Q: The target is an archaeal DUF2258 domain-containing protein: MSAEERLLSTGLVFVAGYAAKIRRTIFAQTRDDISNGVIEKTEVAKAMGNLNATLFKILIEKLNLDKRDVVRVRIPYTIDNGTIKWHWDKLEIEAYRKYEIPNLEEKVKEALSEAEATQ

The starting design is a 90-residue minibinder: DSLYEYLRIYVKSRLAKLAKKNGLSDELEDPLYMELLGVMEAAKGESSESQLAMVEFQLDDIEDSVESDPDAFAAAFDDDSDDDDDDDDD

Backbone model:
Amino acid sequence: MSAEERLLSTGLVFVAGYAAKIRRTIFAQTRDDISNGVIEKTEVAKAMGNLNATLFKILIEKLNLDKRDVVRVRIPYTIDNGTIKWHWDKLEIEAYRKYEIPNLEEKVKEALSEAEATQ
Amino acid sequence: DSLYEYLRIYVKSRLAKLAKKNGLSDELEDPLYMELLGVMEAAKGESSESQLAMVEFQLDDIEDSVESDPDAFAAAFDDDSDDDDDDDDD
């Protein structure tokens, strides 16, 4: 009998905070499994550490992202024989960097002045 | 591996200080330590610089999370009362 595949997703987070978001999410998703004795809390924590270190290698070392960049990480997993198995072949990563717009504040002030003129 | 043992002792020391400073329950130390062991296992084979960077990043993340809101941090490990999170993929 195969275990049902689940999805861990961070949603959009700053790179500085991906590990914290993963911690909150995986414990929330596995809370009942821990309570029912399907997996130990310490095994979930260990799997989370494995994921976070691997993501550090990808996000920081390979992709050269920094703290202010935004990412969304999605990885499916199963719980099998009291351990978490990450489905690495289905890992998805999105990355975004704040686009700098020249003279942004000046343009916003102009737009607001124009809007006020018609009110 | 002498680097692995050094990091393990370092991690235990950092987590103990963090727990004492922030009044965290003893029950949280074991999951946090196991999390850091998981990081260290995944880091094996990388350069010393890379292994330290991974461990430091994770410790800094835990410290920031705890210092921002210790009660919310503890609740994330525990139990039922919570704000479960936003999942905004859909």

Where do they meet?

A: Binder helices 2 and 3 lie against a mostly helical site, with helix 4 and an acidic tail alongside. The target offers aromatic Y18 and F56, small G49 and A53, and positive R23, K41, K46 and K57. All structures and binding effects here are computed, not measured.

Q: With the starting design as the parent, what does M54->L + D85->L do?

A: M54 rests against target F56 and K57, while D85 touches target K21 and pairs with R24. Predicted binding is sharply reduced. L54 trades target K57 for A53, and L85 has no lasting contact. Either loss could be responsible.

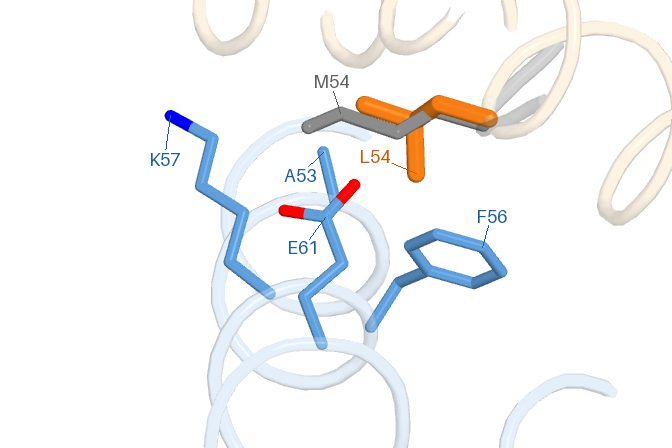
M54->L near target A53, F56, K57 and E61, with the old side chain gray, the new one orange and target residues blue. Only one of the repeated predictions is pictured each time, with dashes for its possible hydrogen bonds; the text counts only contacts that most of the models share.

Q: And A53->S + D82->T?

A: Binder A53 meets target F56, and D82 grazes target R31. Predicted binding is essentially unchanged. Serine keeps the F56 contact, probably because it is also small, while T82 sits free of the target.

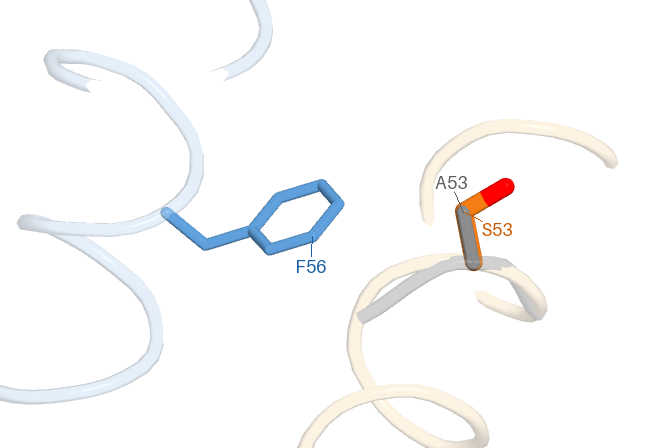
Binder A53->S beside target F56.

Q: What about S65->P + D80->N?

A: S65 brushes target A20 and R23, and D80 brushes target R31. This mutant is predicted to diminish binding. The binder shifts, and helix 4 changes partners. Proline may distort helix 3, though its effect isn't isolated.

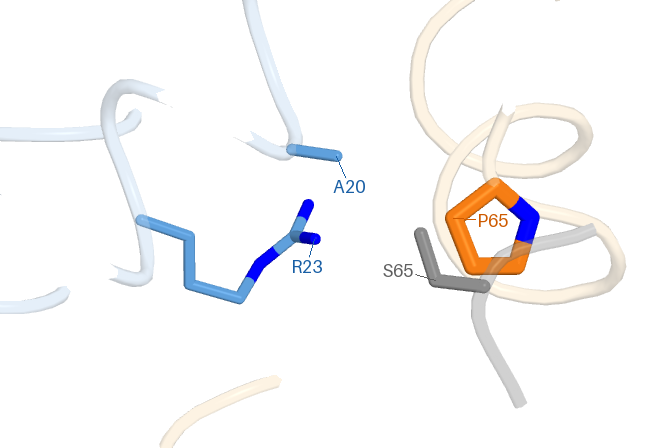
S65->P near target A20 and R23.

Q: How does M54->W fare?

A: It replaces the helix 3 methionine lying on target F56 and K57, and predicted binding is reduced. Tryptophan touches target A53 and F56, but neither it nor binder E46 packs against target K57. Flexible methionine may fit beside that lysine better.

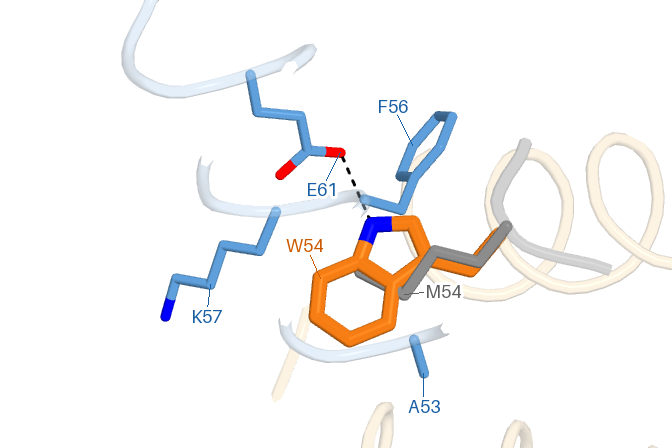
M54->W among target A53, F56, K57 and E61.

Q: What happens with F77->R + D79->A?

A: F77 contacts target R23, F27 and K41, and D79's backbone hydrogen-bonds to target R31. Predicted binding holds steady. Neither replacement keeps a stable contact, suggesting that these interactions are dispensable.

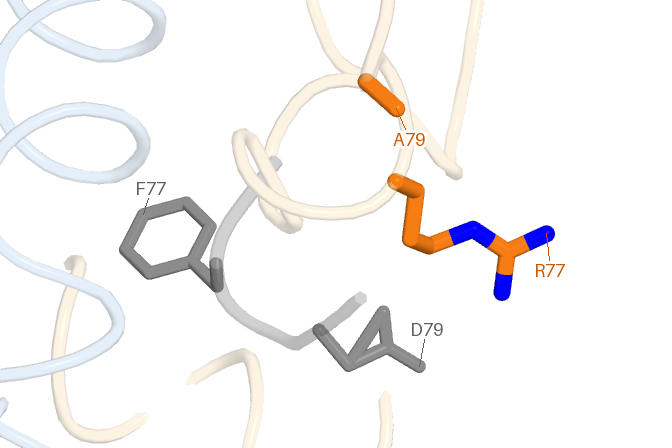
F77->R + D79->A, with the old binder overlaid on the new pose and no target residue close enough to draw.

Q: And M34->I + G38->V, in helix 2?

A: M34 lies against target T42 and K46, and G38's backbone hydrogen-bonds to target N50. The pair is predicted to diminish binding. I34 now meets target K41, and V38 target A45 and M48. Helix 2 seems to slide, perhaps to accommodate the branched side chains.

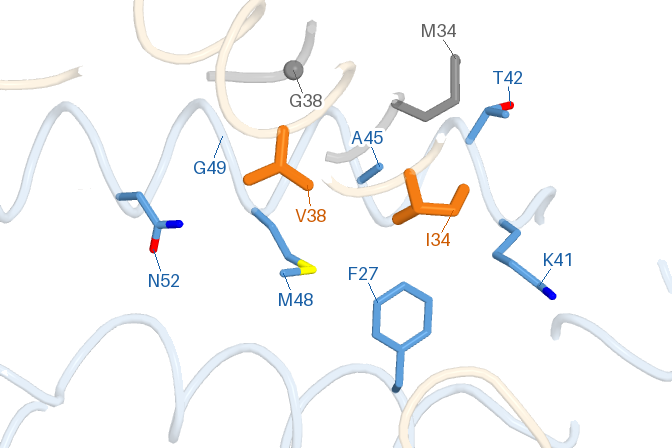
M34->I + G38->V near target K41, T42, A45 and M48, with the old binder overlaid on the new pose.

Q: What does A76->W + D82->H do?

A: A76 skims target R24 and F27, and D82 skims target R31. Predicted binding stays about the same. W76 settles against target R23 and R24, while H82 finds no partner. Extra packing from helix 4 apparently adds little.

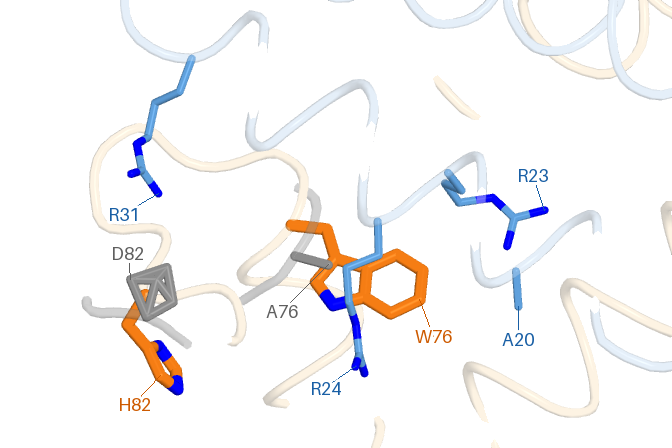
A76->W + D82->H with target A20, R23, R24 and R31.

Q: How about V39->Y + F77->W?

A: V39 covers target G49 and A53, and F77 leans on target R23 and F27. Predicted binding is reduced. Both rings keep those neighbors, but binder A53 leaves target F56, and binder D61 loses its hydrogen bond to target A20. Added bulk at either position may displace helix 3.

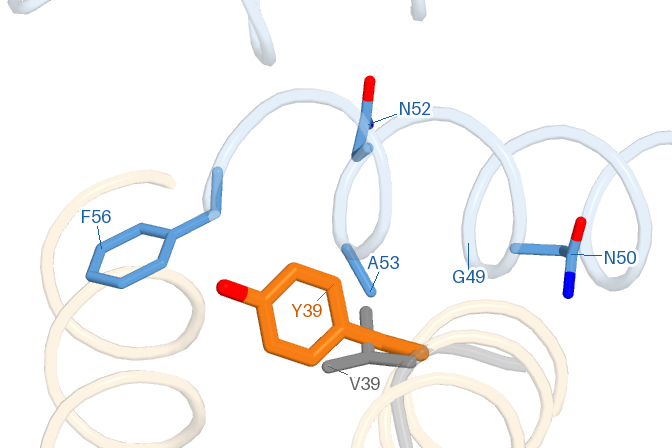
V39->Y against target G49, N50, N52, A53 and F56.

Q: And G38->Q + M54->Y?

A: The parent has G38 bonded to target N50 and M54 on target F56 and K57. These edits are predicted to diminish binding greatly. Q38 touches target K46 and G49 instead, and Y54 hydrogen-bonds to target E61 but leaves K57. Binder E41 also loses its salt bridge to target K46. Larger residues plausibly disrupt a close fit.

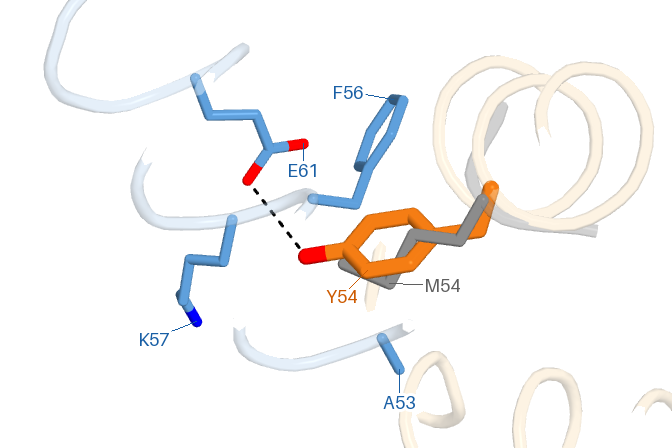
M54->Y with target A53, F56, K57 and E61.

Q: What about F73->M?

A: F73, in helix 4, lies along target R23. Predicted binding is effectively unchanged. Methionine makes the same contact, so a ring seems unnecessary.

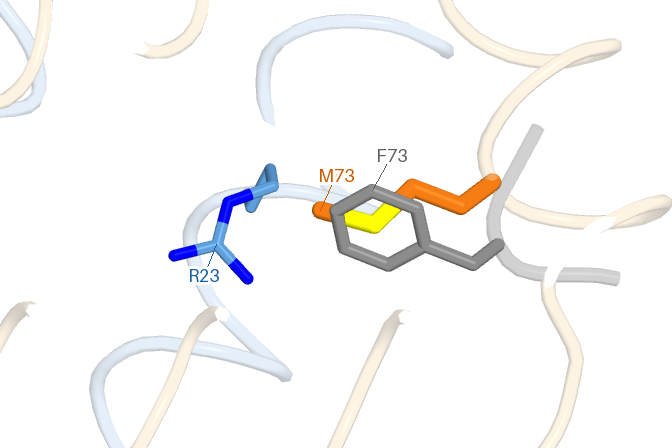
F73->M beside target R23.

Q: What comes of L28->T + D30->R?

A: Both are in helix 2, where L28 has no regular target contact and D30 only grazes target T42. Predicted binding is improved, and this mutant becomes the parent. R30 packs against T42, while T28 stays off the interface. Arginine's reach may help, as might easing the binder's negative charge, but neither edit can be credited alone.

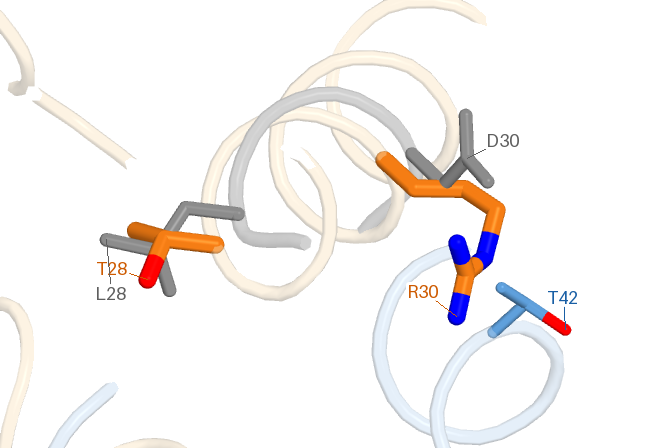
L28->T + D30->R with target T42.

Q: On that parent, what does M34->H do?

A: M34 spans target T42 and K46. The edit leaves predicted binding about level. Histidine keeps only T42, so packing on K46 from here appears optional.

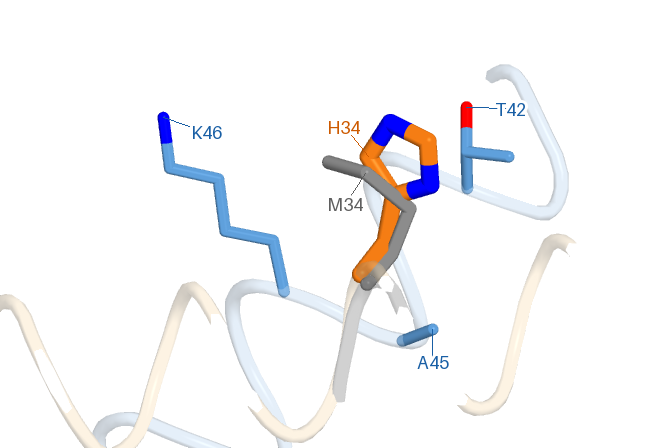
M34->H near target T42, A45 and K46.

Q: And D61->S + D86->L?

A: D61 touches target A19, hydrogen-bonds to A20's backbone and pairs with R23, while D86 brushes target S9. Predicted binding is largely unchanged. S61 makes only glancing contact and L86 none that lasts. New hydrogen bonds from binder Q58 to target Y18 and N52 may compensate.

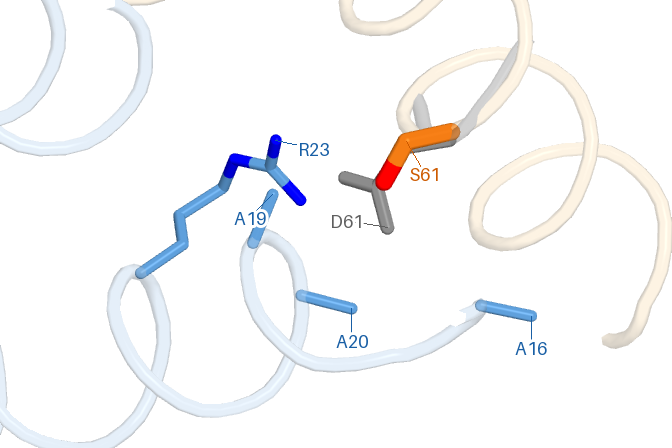
D61->S near target A16, A19, A20 and R23.

Q: How does E27->D fare?

A: E27, in helix 2, hardly reaches target K41. There is no real change in predicted binding. Aspartate keeps both the charge and the faint contact, which is probably why.

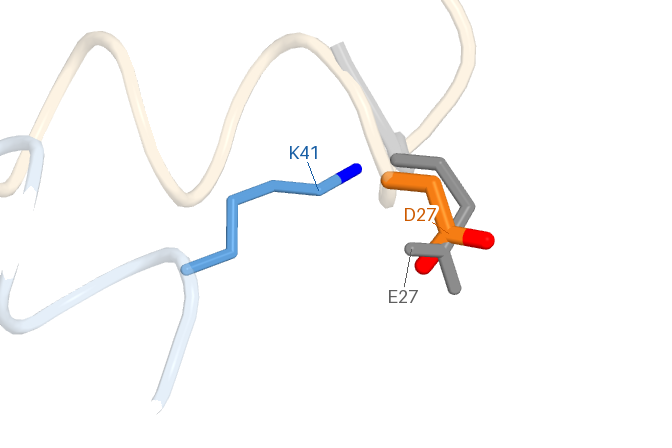
E27->D beside target K41.

Q: What about E27->H + M34->L?

A: E27 skims target K41, and M34 rests on target T42 and K46. Predicted binding is strongly reduced. H27's backbone bonds to K41 and L34 keeps methionine's partners, but binder R30, G38 and E41 lose their respective interactions with target T42, N50 and K46. Either edit may unseat helix 2.

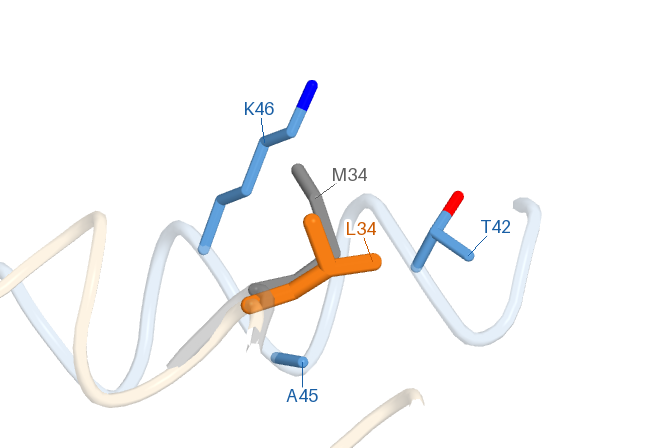
M34->L with target T42, A45 and K46.

Q: And F77->Y + D88->Y?

A: F77 contacts target R23, F27 and K41, while D88, in the tail, bonds to target S9, R72 and R74. Predicted binding remains similar. Y77 retains R23 and F27, and Y88 lies on target L7. The tail's salt bridges seem replaceable.

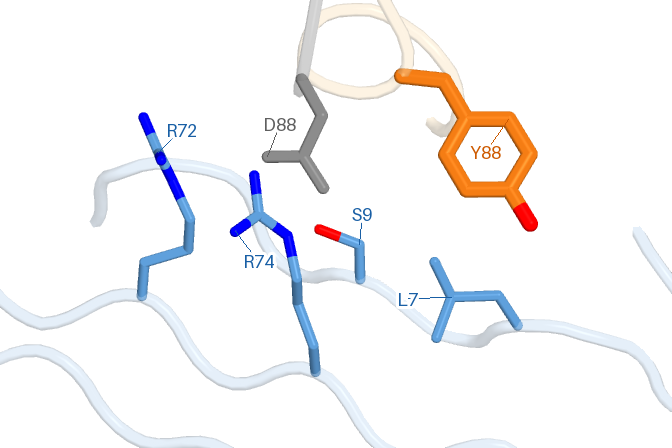
D88->Y among target L7, S9, R72 and R74.

Q: What does Q58->E do?

A: Q58, in helix 3, lightly touches target A19, R23 and N52. The edit is predicted to boost binding and is carried into the parent. E58 forms a salt bridge with R23 and both packs against and hydrogen-bonds to N52. Glutamate is nearly glutamine's shape, so charge pairing is the likely cause.

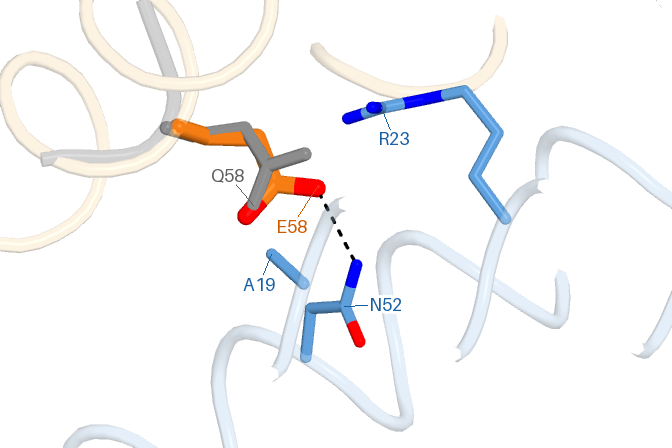
Q58->E with target A19, R23 and N52.

Q: How about E35->F + F73->W?

A: E35 pairs with target R23 and lies over A45 and M48, and F73 also touches R23. Predicted binding is greatly reduced. W73 keeps its contact. F35 spreads onto target G49 and N52 but cannot form the salt bridge, and binder E58 loses its hydrogen bond to N52. The broken polar network probably matters, though the edits aren't separated.

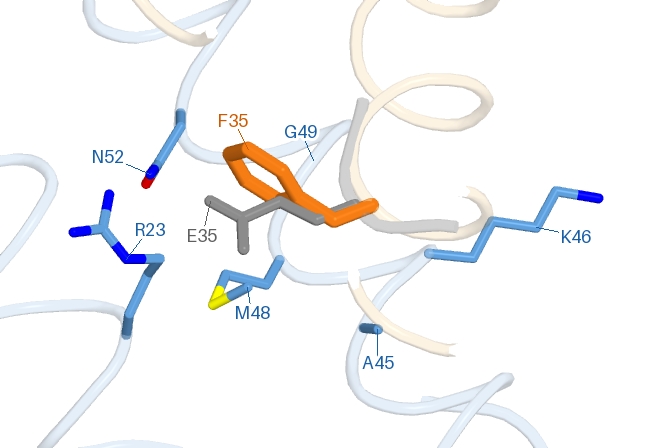
E35->F amid target R23, A45, M48, G49 and N52.

Q: And F57->L + I62->P?

A: F57 nestles against target Y18 and F56, and I62 grazes target R23. The mutant is predicted to diminish binding severely. It cannot be placed reliably on the target, so contacts offer no explanation. Proline may break helix 3, leucine may fit the aromatic patch poorly, or both.

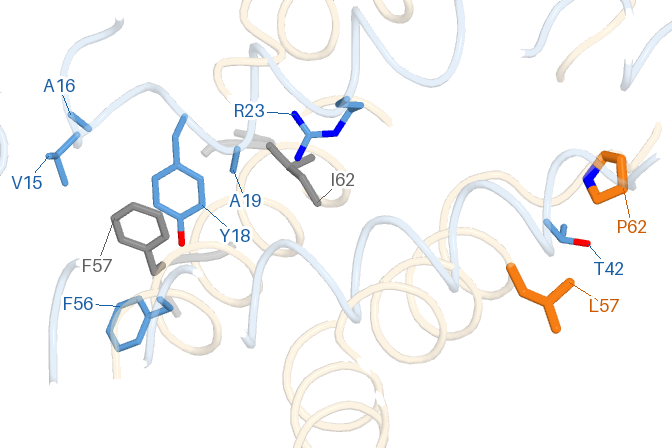
F57->L + I62->P overlaid on the parent's pose, near target Y18, R23 and F56.

Q: Which design comes out best overall?

A: The one carrying L28->T + D30->R + Q58->E, with improved predicted binding over the start and a confidently modelled interface: DSLYEYLRIYVKSRLAKLAKKNGLSDETERPLYMELLGVMEAAKGESSESQLAMVEFELDDIEDSVESDPDAFAAAFDDDSDDDDDDDDD

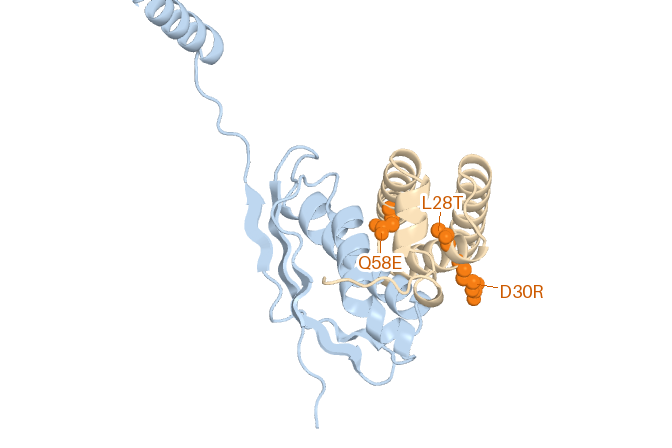
The final complex, with the target pale blue, the binder pale orange and side chains that differ from the start as orange spheres.

Q: So what does this target want from a binder?

A: The predictions favor an interface carried by helices 2 and 3. Acidic side chains at binder positions 35 and 58 should face target R23. Methionine suits position 54, against target F56 and K57, and F57 is worth keeping on target Y18 and F56. Helix 2 does best with T28 and R30 together and with small residues at 38 and 39. Of these, only positions 54 and 58 have evidence from single edits.

The predictions argue against prolines in helix 3, extra bulk at 38, 39 or 54, and possibly branched side chains at 34. Helix 4 and the tail tolerate many edits, but none of those tried improves predicted binding.